# Fitting a helical minibinder to a phosphohistidine phosphatase

The surface this 80-residue minibinder covers, on a phosphohistidine phosphatase from Gammaproteobacteria, is mostly loops, bordered by helices and strands. Every structure and binding effect here is computed, not measured in a laboratory.

Target sequence: MKLFLLRHAKSAWRSFENDHDRALSERGLRDAKTLAEHISNSQISFSKILCSTAKRTKETLKIIKENSSYAFKDINYTENLYHASESIMRDIIEETQTDSLLIVSHNPSISGMISYLSGSQVYNFPTCVFACFSLDKKNIDKDVKTEYIIRPKEGKIISLI

Starting binder: QPLSKQERNYLANREASQQIRQLEKQVKAYQQIMKANPGDPRIRQIARAAIMSLRKRMQRLYKREDDDDDEDFDQLLKQQ

This is the structural model for those sequences.
Amino acid sequence: MKLFLLRHAKSAWRSFENDHDRALSERGLRDAKTLAEHISNSQISFSKILCSTAKRTKETLKIIKENSSYAFKDINYTENLYHASESIMRDIIEETQTDSLLIVSHNPSISGMISYLSGSQVYNFPTCVFACFSLDKKNIDKDVKTEYIIRPKEGKIISLI
Amino acid sequence: QPLSKQERNYLANREASQQIRQLEKQVKAYQQIMKANPGDPRIRQIARAAIMSLRKRMQRLYKREDDDDDEDFDQLLKQQ
Repeated sequence: MKLFLLRHAKSAWRSFENDHDRALSERGLRDAKTLAEHISNSQISFSKILCSTAKRTKETLKIIKENSSYAFKDINYTENLYHASESIMRDIIEETQTDSLLIVSHNPSISGMISYLSGSQVYNFPTCVFACFSLDKKNIDKDVKTEYIIRPKEGKIISLI
Repeated sequence: QPLSKQERNYLANREASQQIRQLEKQVKAYQQIMKANPGDPRIRQIARAAIMSLRKRMQRLYKREDDDDDEDFDQLLKQQ
């Protein structure tokens, strides 16, 4: 199983709105587009996508869809990923039967899962971090391979491993 | 071993994330009260004031989420 973990792109800060409804910033839109172009150029595809219901995660995913050469047909938006704990995210990963899974969610749990699966000493990965792991979906604690951890910045893809 | 800055920020962000979920639930509850009482200006005024207060608290909790994490991470990479 391939597991992809994506933290939403940078969001805008505005007075008196719900956290759930915060939109992407201009930098966030540009970063998400840079990542989307990389995903399309690398011919990366997802059998299933689980995305938080927050506006910033939906907008990040929308940009990836719009700039992809693939039609992503199995997308589920769930409140369970809105500020999900690592425990909840682990349960979702173990319960999902697919060859490749994308999770679009939030820090701190996205970063906590990346750190745990990679063995990294980094616990706070940036917005729009995109990590790929090869793992056994029956036991995600064993024989995990970190394929890459990347982020878009200033029109470029930066490798974090 | 003392906790690193990264670890301290992670734990603080966990607490903030949990609080944001709780505050969003409270906002939803007040919104339902307003929906159930369309002709009661006193109840609606109380609910609006509560929602405003809750949103100010959420604003404090998430203000640093995007800016501080990205800058701290870039700094960490330069040290490696």

The starting binder has no reliably modelled position on the target. Each step mutates the best design so far, the parent sequence, and is compared with it.

## Helix 2 and its surroundings

Step 1: what does K63R do in helix 2?

Prediction: The mutation is neutral and is set aside. The new arginine keeps the positive charge and only grazes target Trp13.

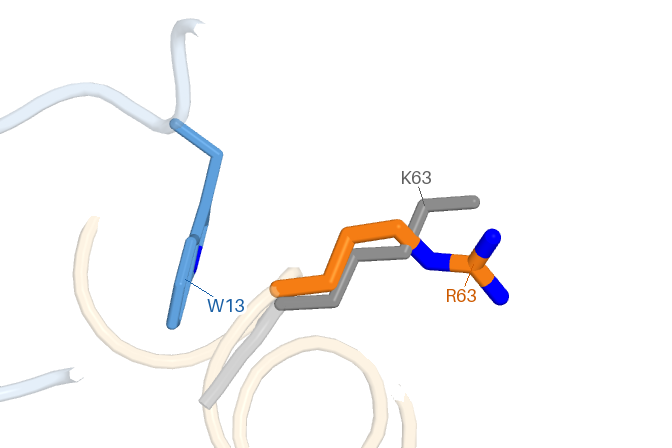
K63R beside target Trp13, with the old side chain gray, the new one orange and target residues blue. These views use one predicted model apiece and draw its polar contacts as dashes; some don't hold up in repeat predictions, and the text doesn't count them.

Step 2: what about M58Q, on the same helix?

Prediction: The binder is predicted to bind far more tightly, and M58Q enters the parent sequence. Gln58 rests against target Asp19 and hydrogen-bonds to its backbone. Methionine's side chain cannot donate such a bond, so the amide may help settle the binder in place.

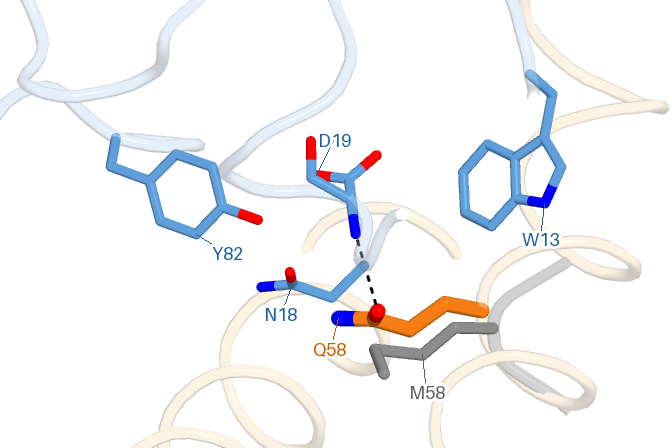
M58Q with target Trp13, Asn18, Asp19 and Tyr82.

Step 3: how do E24Q and Y62A fare together?

Prediction: Predicted affinity rises, and both are kept. On helix 1, Gln24 gives up glutamate's hydrogen bonds to target Asn18 and His20 but still lies against His20 and Tyr82, with no charge to repel nearby Asp21. Ala62 loses tyrosine's bond to target Arg22 and sits against Trp13 and Asp19. Less repulsion or less bulk could explain the gain.

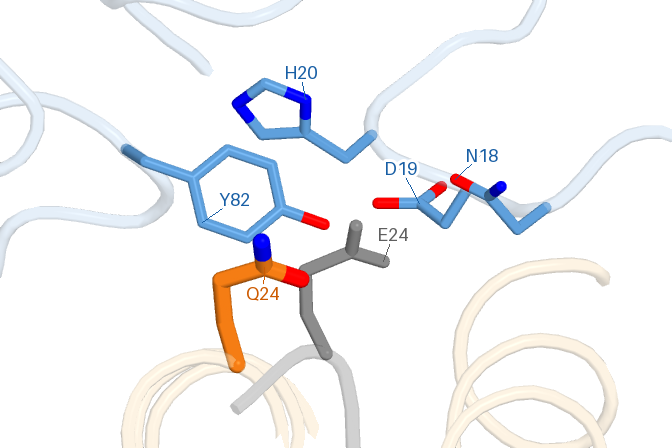
E24Q with target Asn18, Asp19, His20 and Tyr82.

## Along helix 1 and beyond

Step 4: what follows from N13I with R21Q?

Prediction: The modelled interface deteriorates sharply, so both are dropped. Binder residue 13 touches target Pro108 either way. Arg21 hydrogen-bonds to the target's Asn80 side chain and the Asn80 and Tyr82 backbone; the shorter glutamine keeps only the Asn80 backbone bond. That thinner network is a plausible cause, though N13I may contribute.

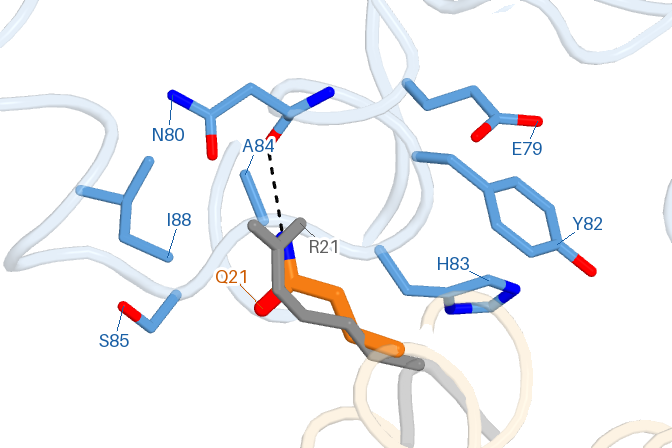
R21Q with target Asn80, Tyr82 and His83.

Step 5: what happens with I20Y and D72Q?

Prediction: This variant is predicted to bind more weakly and is discarded. Tyr20 retains isoleucine's contacts with target Tyr82 and His83, adding a hydrogen bond to Tyr82 and a contact with Asp19. However, binder Gln24 and Lys28 lose their packing, perhaps displaced by the ring. Binder residue 72 only brushes target Asn124 in either form.

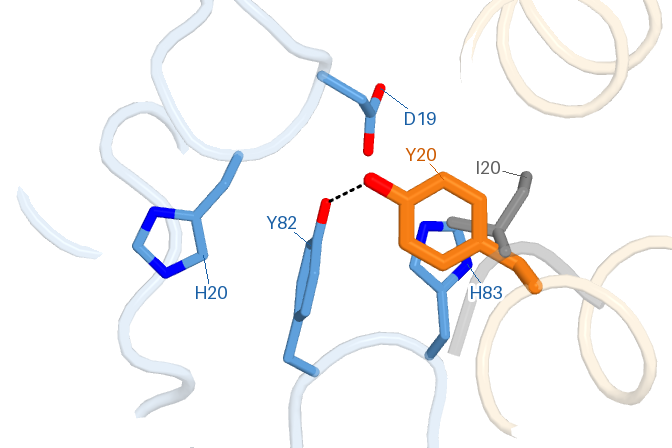
I20Y with target Asp19, His20, Tyr82 and His83.

Step 6: how does the binder respond to R14Q and Q59L?

Prediction: Predicted affinity holds steady, and the parent sequence stands. Gln14 meets target Pro108 as arginine does. Leu59 cannot make glutamine's bond to the target's Glu17 backbone, but stays on Trp13 and reaches Asp19, possibly an even trade.

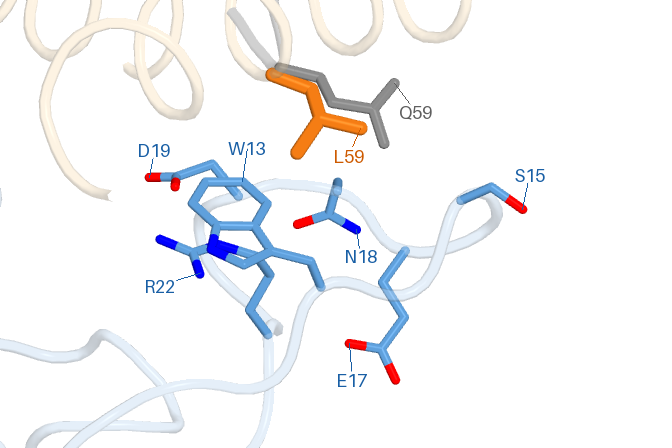
Q59L with target Trp13, Glu17 and Asp19.

Step 7: what is the effect of Y10L with D70Y?

Prediction: The pair is predicted to be deleterious and is not kept. Leu10 retains target Tyr123 but loses tyrosine's hydrogen bond to Glu86 and its packing on Pro108 and Gly112. On helix 3, Asp70 has a salt bridge to target Arg27 and hydrogen bonds to Thr127; Tyr70 forfeits these, lying against Arg27, Arg151 and Lys153 and bonding to Asp31. Either set of losses could be responsible.

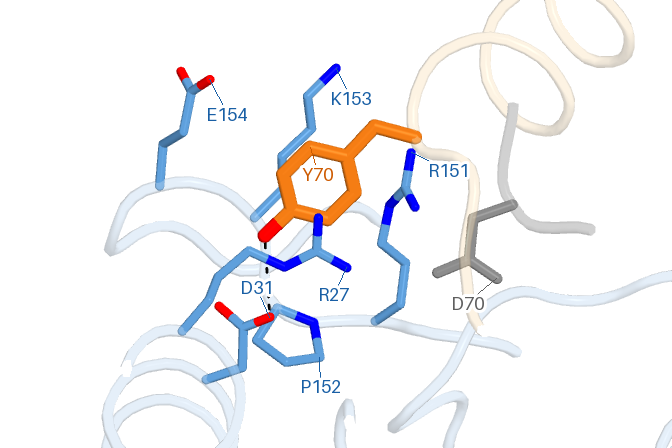
D70Y with target Arg27, Asp31, Arg151 and Lys153, the old binder laid onto the new pose.

## Where helix 2 meets helix 3

Step 8: does E65D make a difference?

Prediction: The mutation is predicted to be neutral and is left out. Glu65 only skims target His83 and Asn107, so the shorter aspartate, with no lasting contact, probably has little to lose.

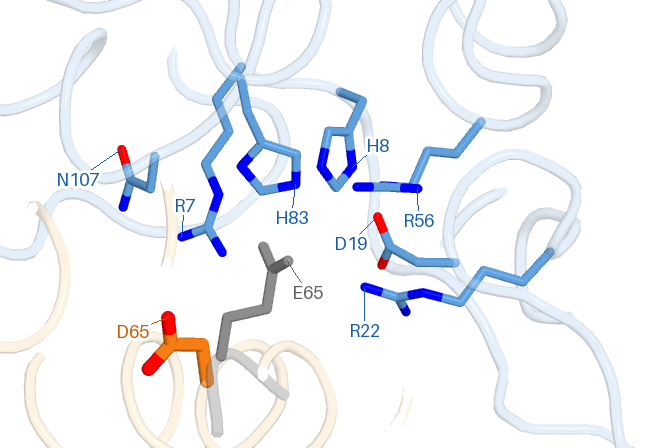
E65D with target Arg7, Arg22, His83 and Asn107.

Step 9: what comes of A62Y with F73L?

Prediction: Predicted affinity falls steeply, and neither is retained. Tyr62 regains its bond to target Arg22, but binder Gln58 loses its hold on Asp19 and Tyr82. Phe73 spans a hydrophobic patch of target Val122, Phe125, Pro126 and Leu160, where leucine reaches only Val122 and Pro126. Crowding at one site and underfilling at the other are both plausible.

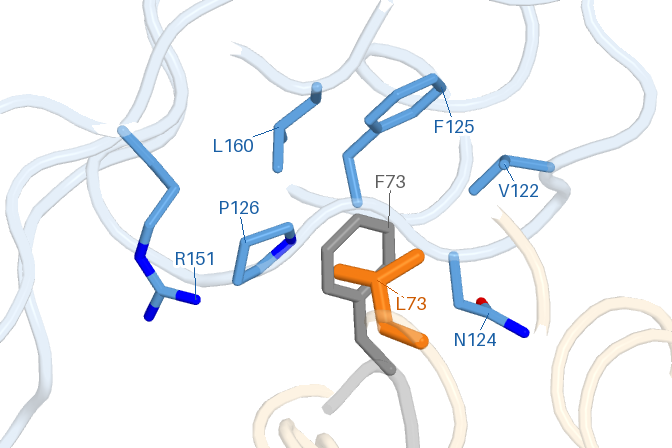
F73L with target Val122, Phe125, Pro126 and Leu160.

Step 10: and E7Q with E65I?

Prediction: The modelled interface is about as good as before, so neither is adopted. Gln7 loses glutamate's contact with target Tyr123, while Ile65 settles against Asn107. Neither of the binder's charges appears essential.

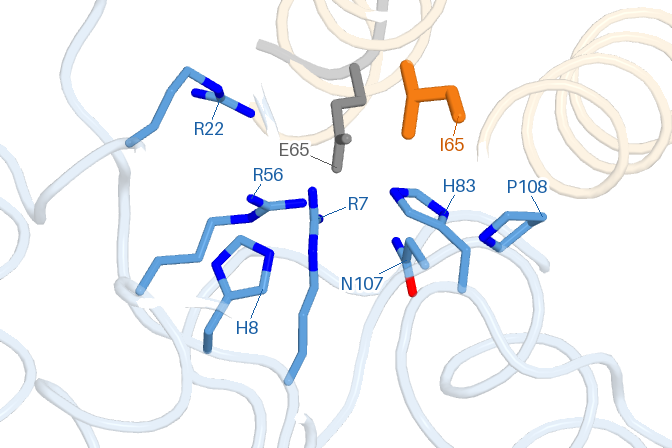
E65I with target His83, Asn107 and Pro108.

## Back to helix 1

Step 11: what do R21H and K28N do?

Prediction: Predicted affinity is essentially unchanged, and the parent sequence stays. His21 loses arginine's bonds to target Asn80, but keeps the Tyr82 backbone bond that Gln21 lacks and adds packing on Ile88. Asn28 replaces lysine's salt bridge to target Glu79 with a hydrogen bond.

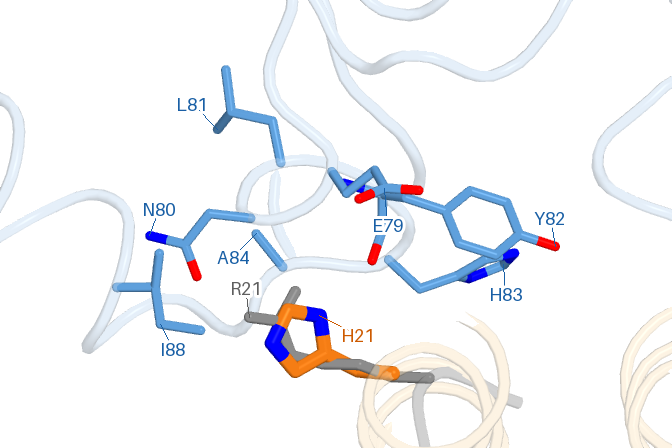
R21H with target Asn80, Tyr82, His83 and Ile88.

Step 12: what if E7L accompanies E65D?

Prediction: The combination is neutral and goes no further. Leu7 leans on target Tyr123 as glutamate does, suggesting that this contact needs no charge. Asp65 again finds no stable partner.

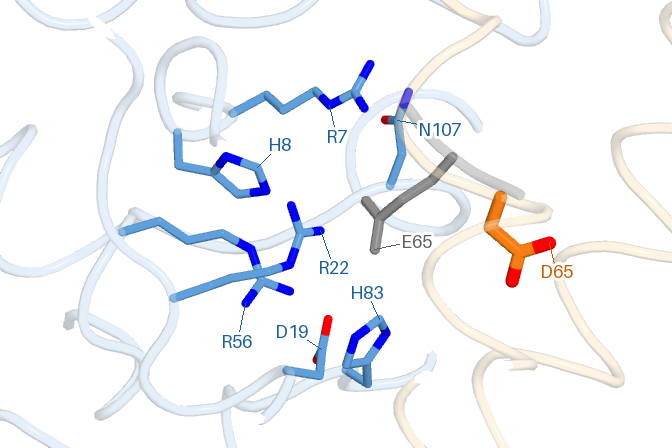
E65D, from the pair with E7L, shown with target His83 and Asn107.

Step 13: how does K28F fare alone?

Prediction: The binder is predicted to bind about as tightly, and Lys28 stays. Phenylalanine gives up the salt bridge to target Glu79 and lies against Glu79 and His20. That packing, or a new bridge from binder Arg55 to target Asp21, may compensate.

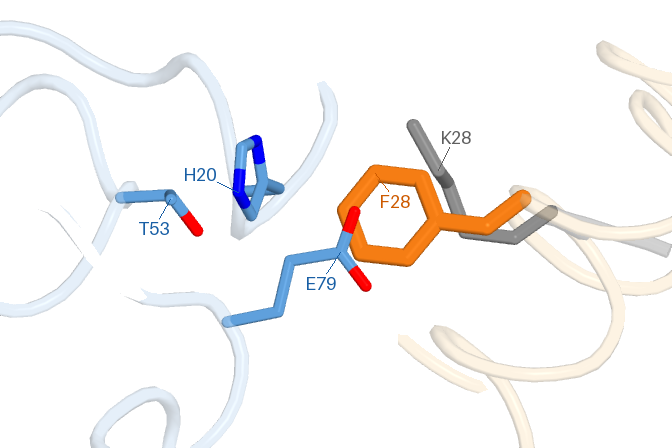
K28F with target His20, Thr53 and Glu79.

## Helices 2 and 3 against the target's loops

Step 14: what happens with E65M and D66E?

Prediction: The modelled interface improves, and both join the parent sequence. Met65 only grazes target His83, Asn107 and Pro108. Glu66 keeps aspartate's salt bridge to target Arg22 and trades hydrogen bonds to Lys10 and Trp13 for packing on Trp13, though it approaches the like-charged Asp19. Binder Asp69 and Asp70 gain salt bridges to target Lys10 and Arg7, respectively. These may explain the gain, but neither mutation can take sole credit.

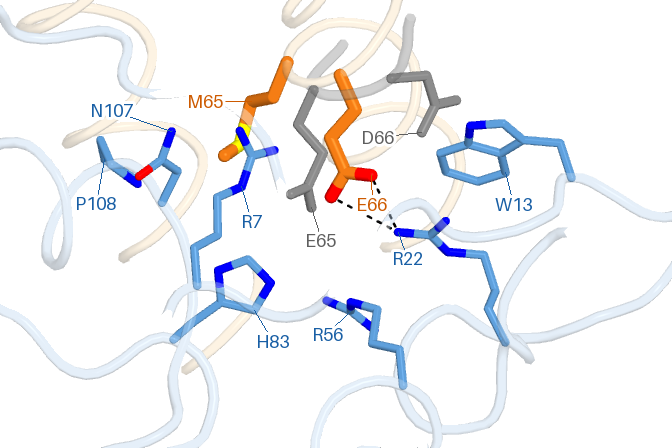
D66E and E65M with target Arg7, Trp13, Arg22, His83 and Asn107.

Step 15: what about Q59M with A62Y?

Prediction: This design is predicted to bind much more weakly, and both mutations are rejected. Met59 leaves target Trp13 and the Glu17 backbone for Asn18, Asp19 and Arg22. Tyr62 also leaves Trp13, bonding to Arg22 and reaching Arg56 and His83. Both steep declines involving A62Y suggest that bulk fits poorly here, although it is never tested alone.

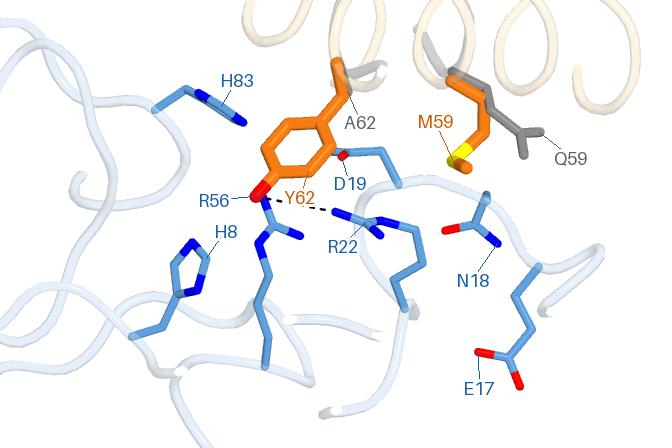
A62Y and Q59M with target Asn18, Asp19, Arg22, Arg56 and His83.

Step 16: how do V27I and Q59G compare with the parent sequence?

Prediction: Predicted affinity hardly moves, and neither is carried forward. Binder residue 27 has no lasting target contact in either form. Gly59 loses the bond to target Glu17 and only brushes Trp13 and Phe16. Binder Gln58 reconnects with target Asp19 and Tyr82, perhaps offsetting this.

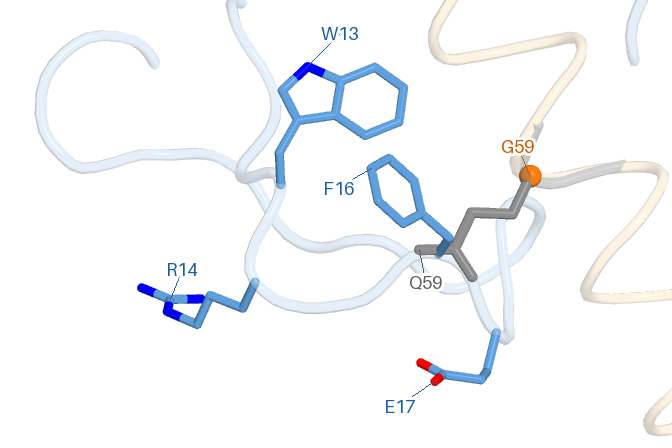
Q59G with target Trp13, Phe16 and Glu17.

Step 17: what is the effect of D69Q with L77F?

Prediction: The pair is predicted to be neutral and is not adopted. Gln69 exchanges salt bridges to target Arg7 and Lys10 for hydrogen bonds to Arg7 and Asn107. Phe77 packs against target Ile158 and Leu160, where leucine only skims Leu160. The changes may cancel, or both may be minor.

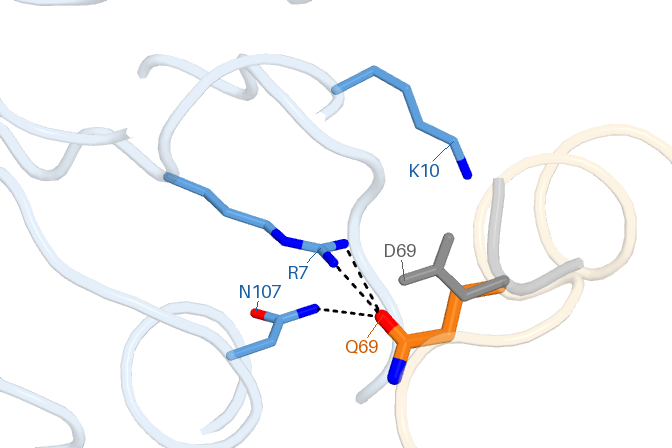
D69Q with target Arg7, Lys10 and Asn107.

## What this target wants from a binder

The best design comes from step 14 and carries E24Q, M58Q, Y62A, E65M and D66E. It has a confidently modelled interface and is predicted to bind far more tightly than the start.

Final binder: QPLSKQERNYLANREASQQIRQLQKQVKAYQQIMKANPGDPRIRQIARAAIMSLRKRQQRLAKRMEDDDDEDFDQLLKQQ

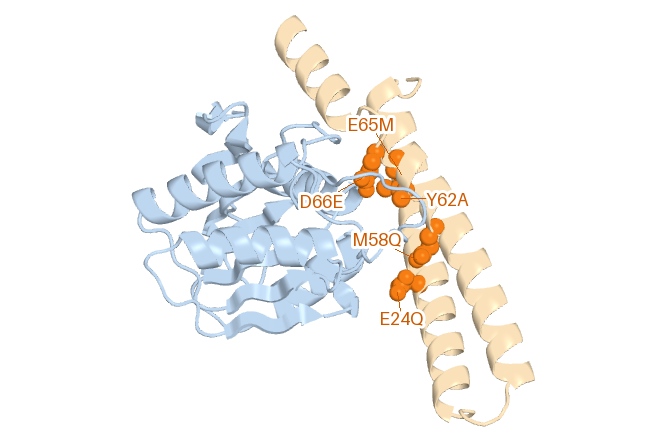
The final complex, with the target pale blue, the binder pale orange and side chains that differ from the start as orange spheres.

On helix 1, the predictions favor Tyr10 across target Glu86, Pro108 and Tyr123, a compact hydrophobic residue at binder position 20, arginine or histidine at 21 to bond to the target's Tyr82 backbone, and an uncharged Gln24 near target Asp21.

On helix 2, they favor a small residue at 62 beside target Trp13, and Glu66, introduced with Met65, facing target Arg22. Gln58 brings the largest predicted gain, yet has no steady contact in the final model, so its role remains uncertain.

On helix 3, they favor Phe73 on the hydrophobic patch around target Phe125, and acidic residues facing the target's basic ones: Asp70 with Arg7 and Arg27, and Asp74, never varied, with Arg151 and Lys153.

Binder positions 7, 28 and 65 tolerate varied chemistry. The predictions argue against tyrosine at 20, 62 or 70, leucine at 10 or 73, and glutamine at 21, though each of these warnings rests on paired mutations.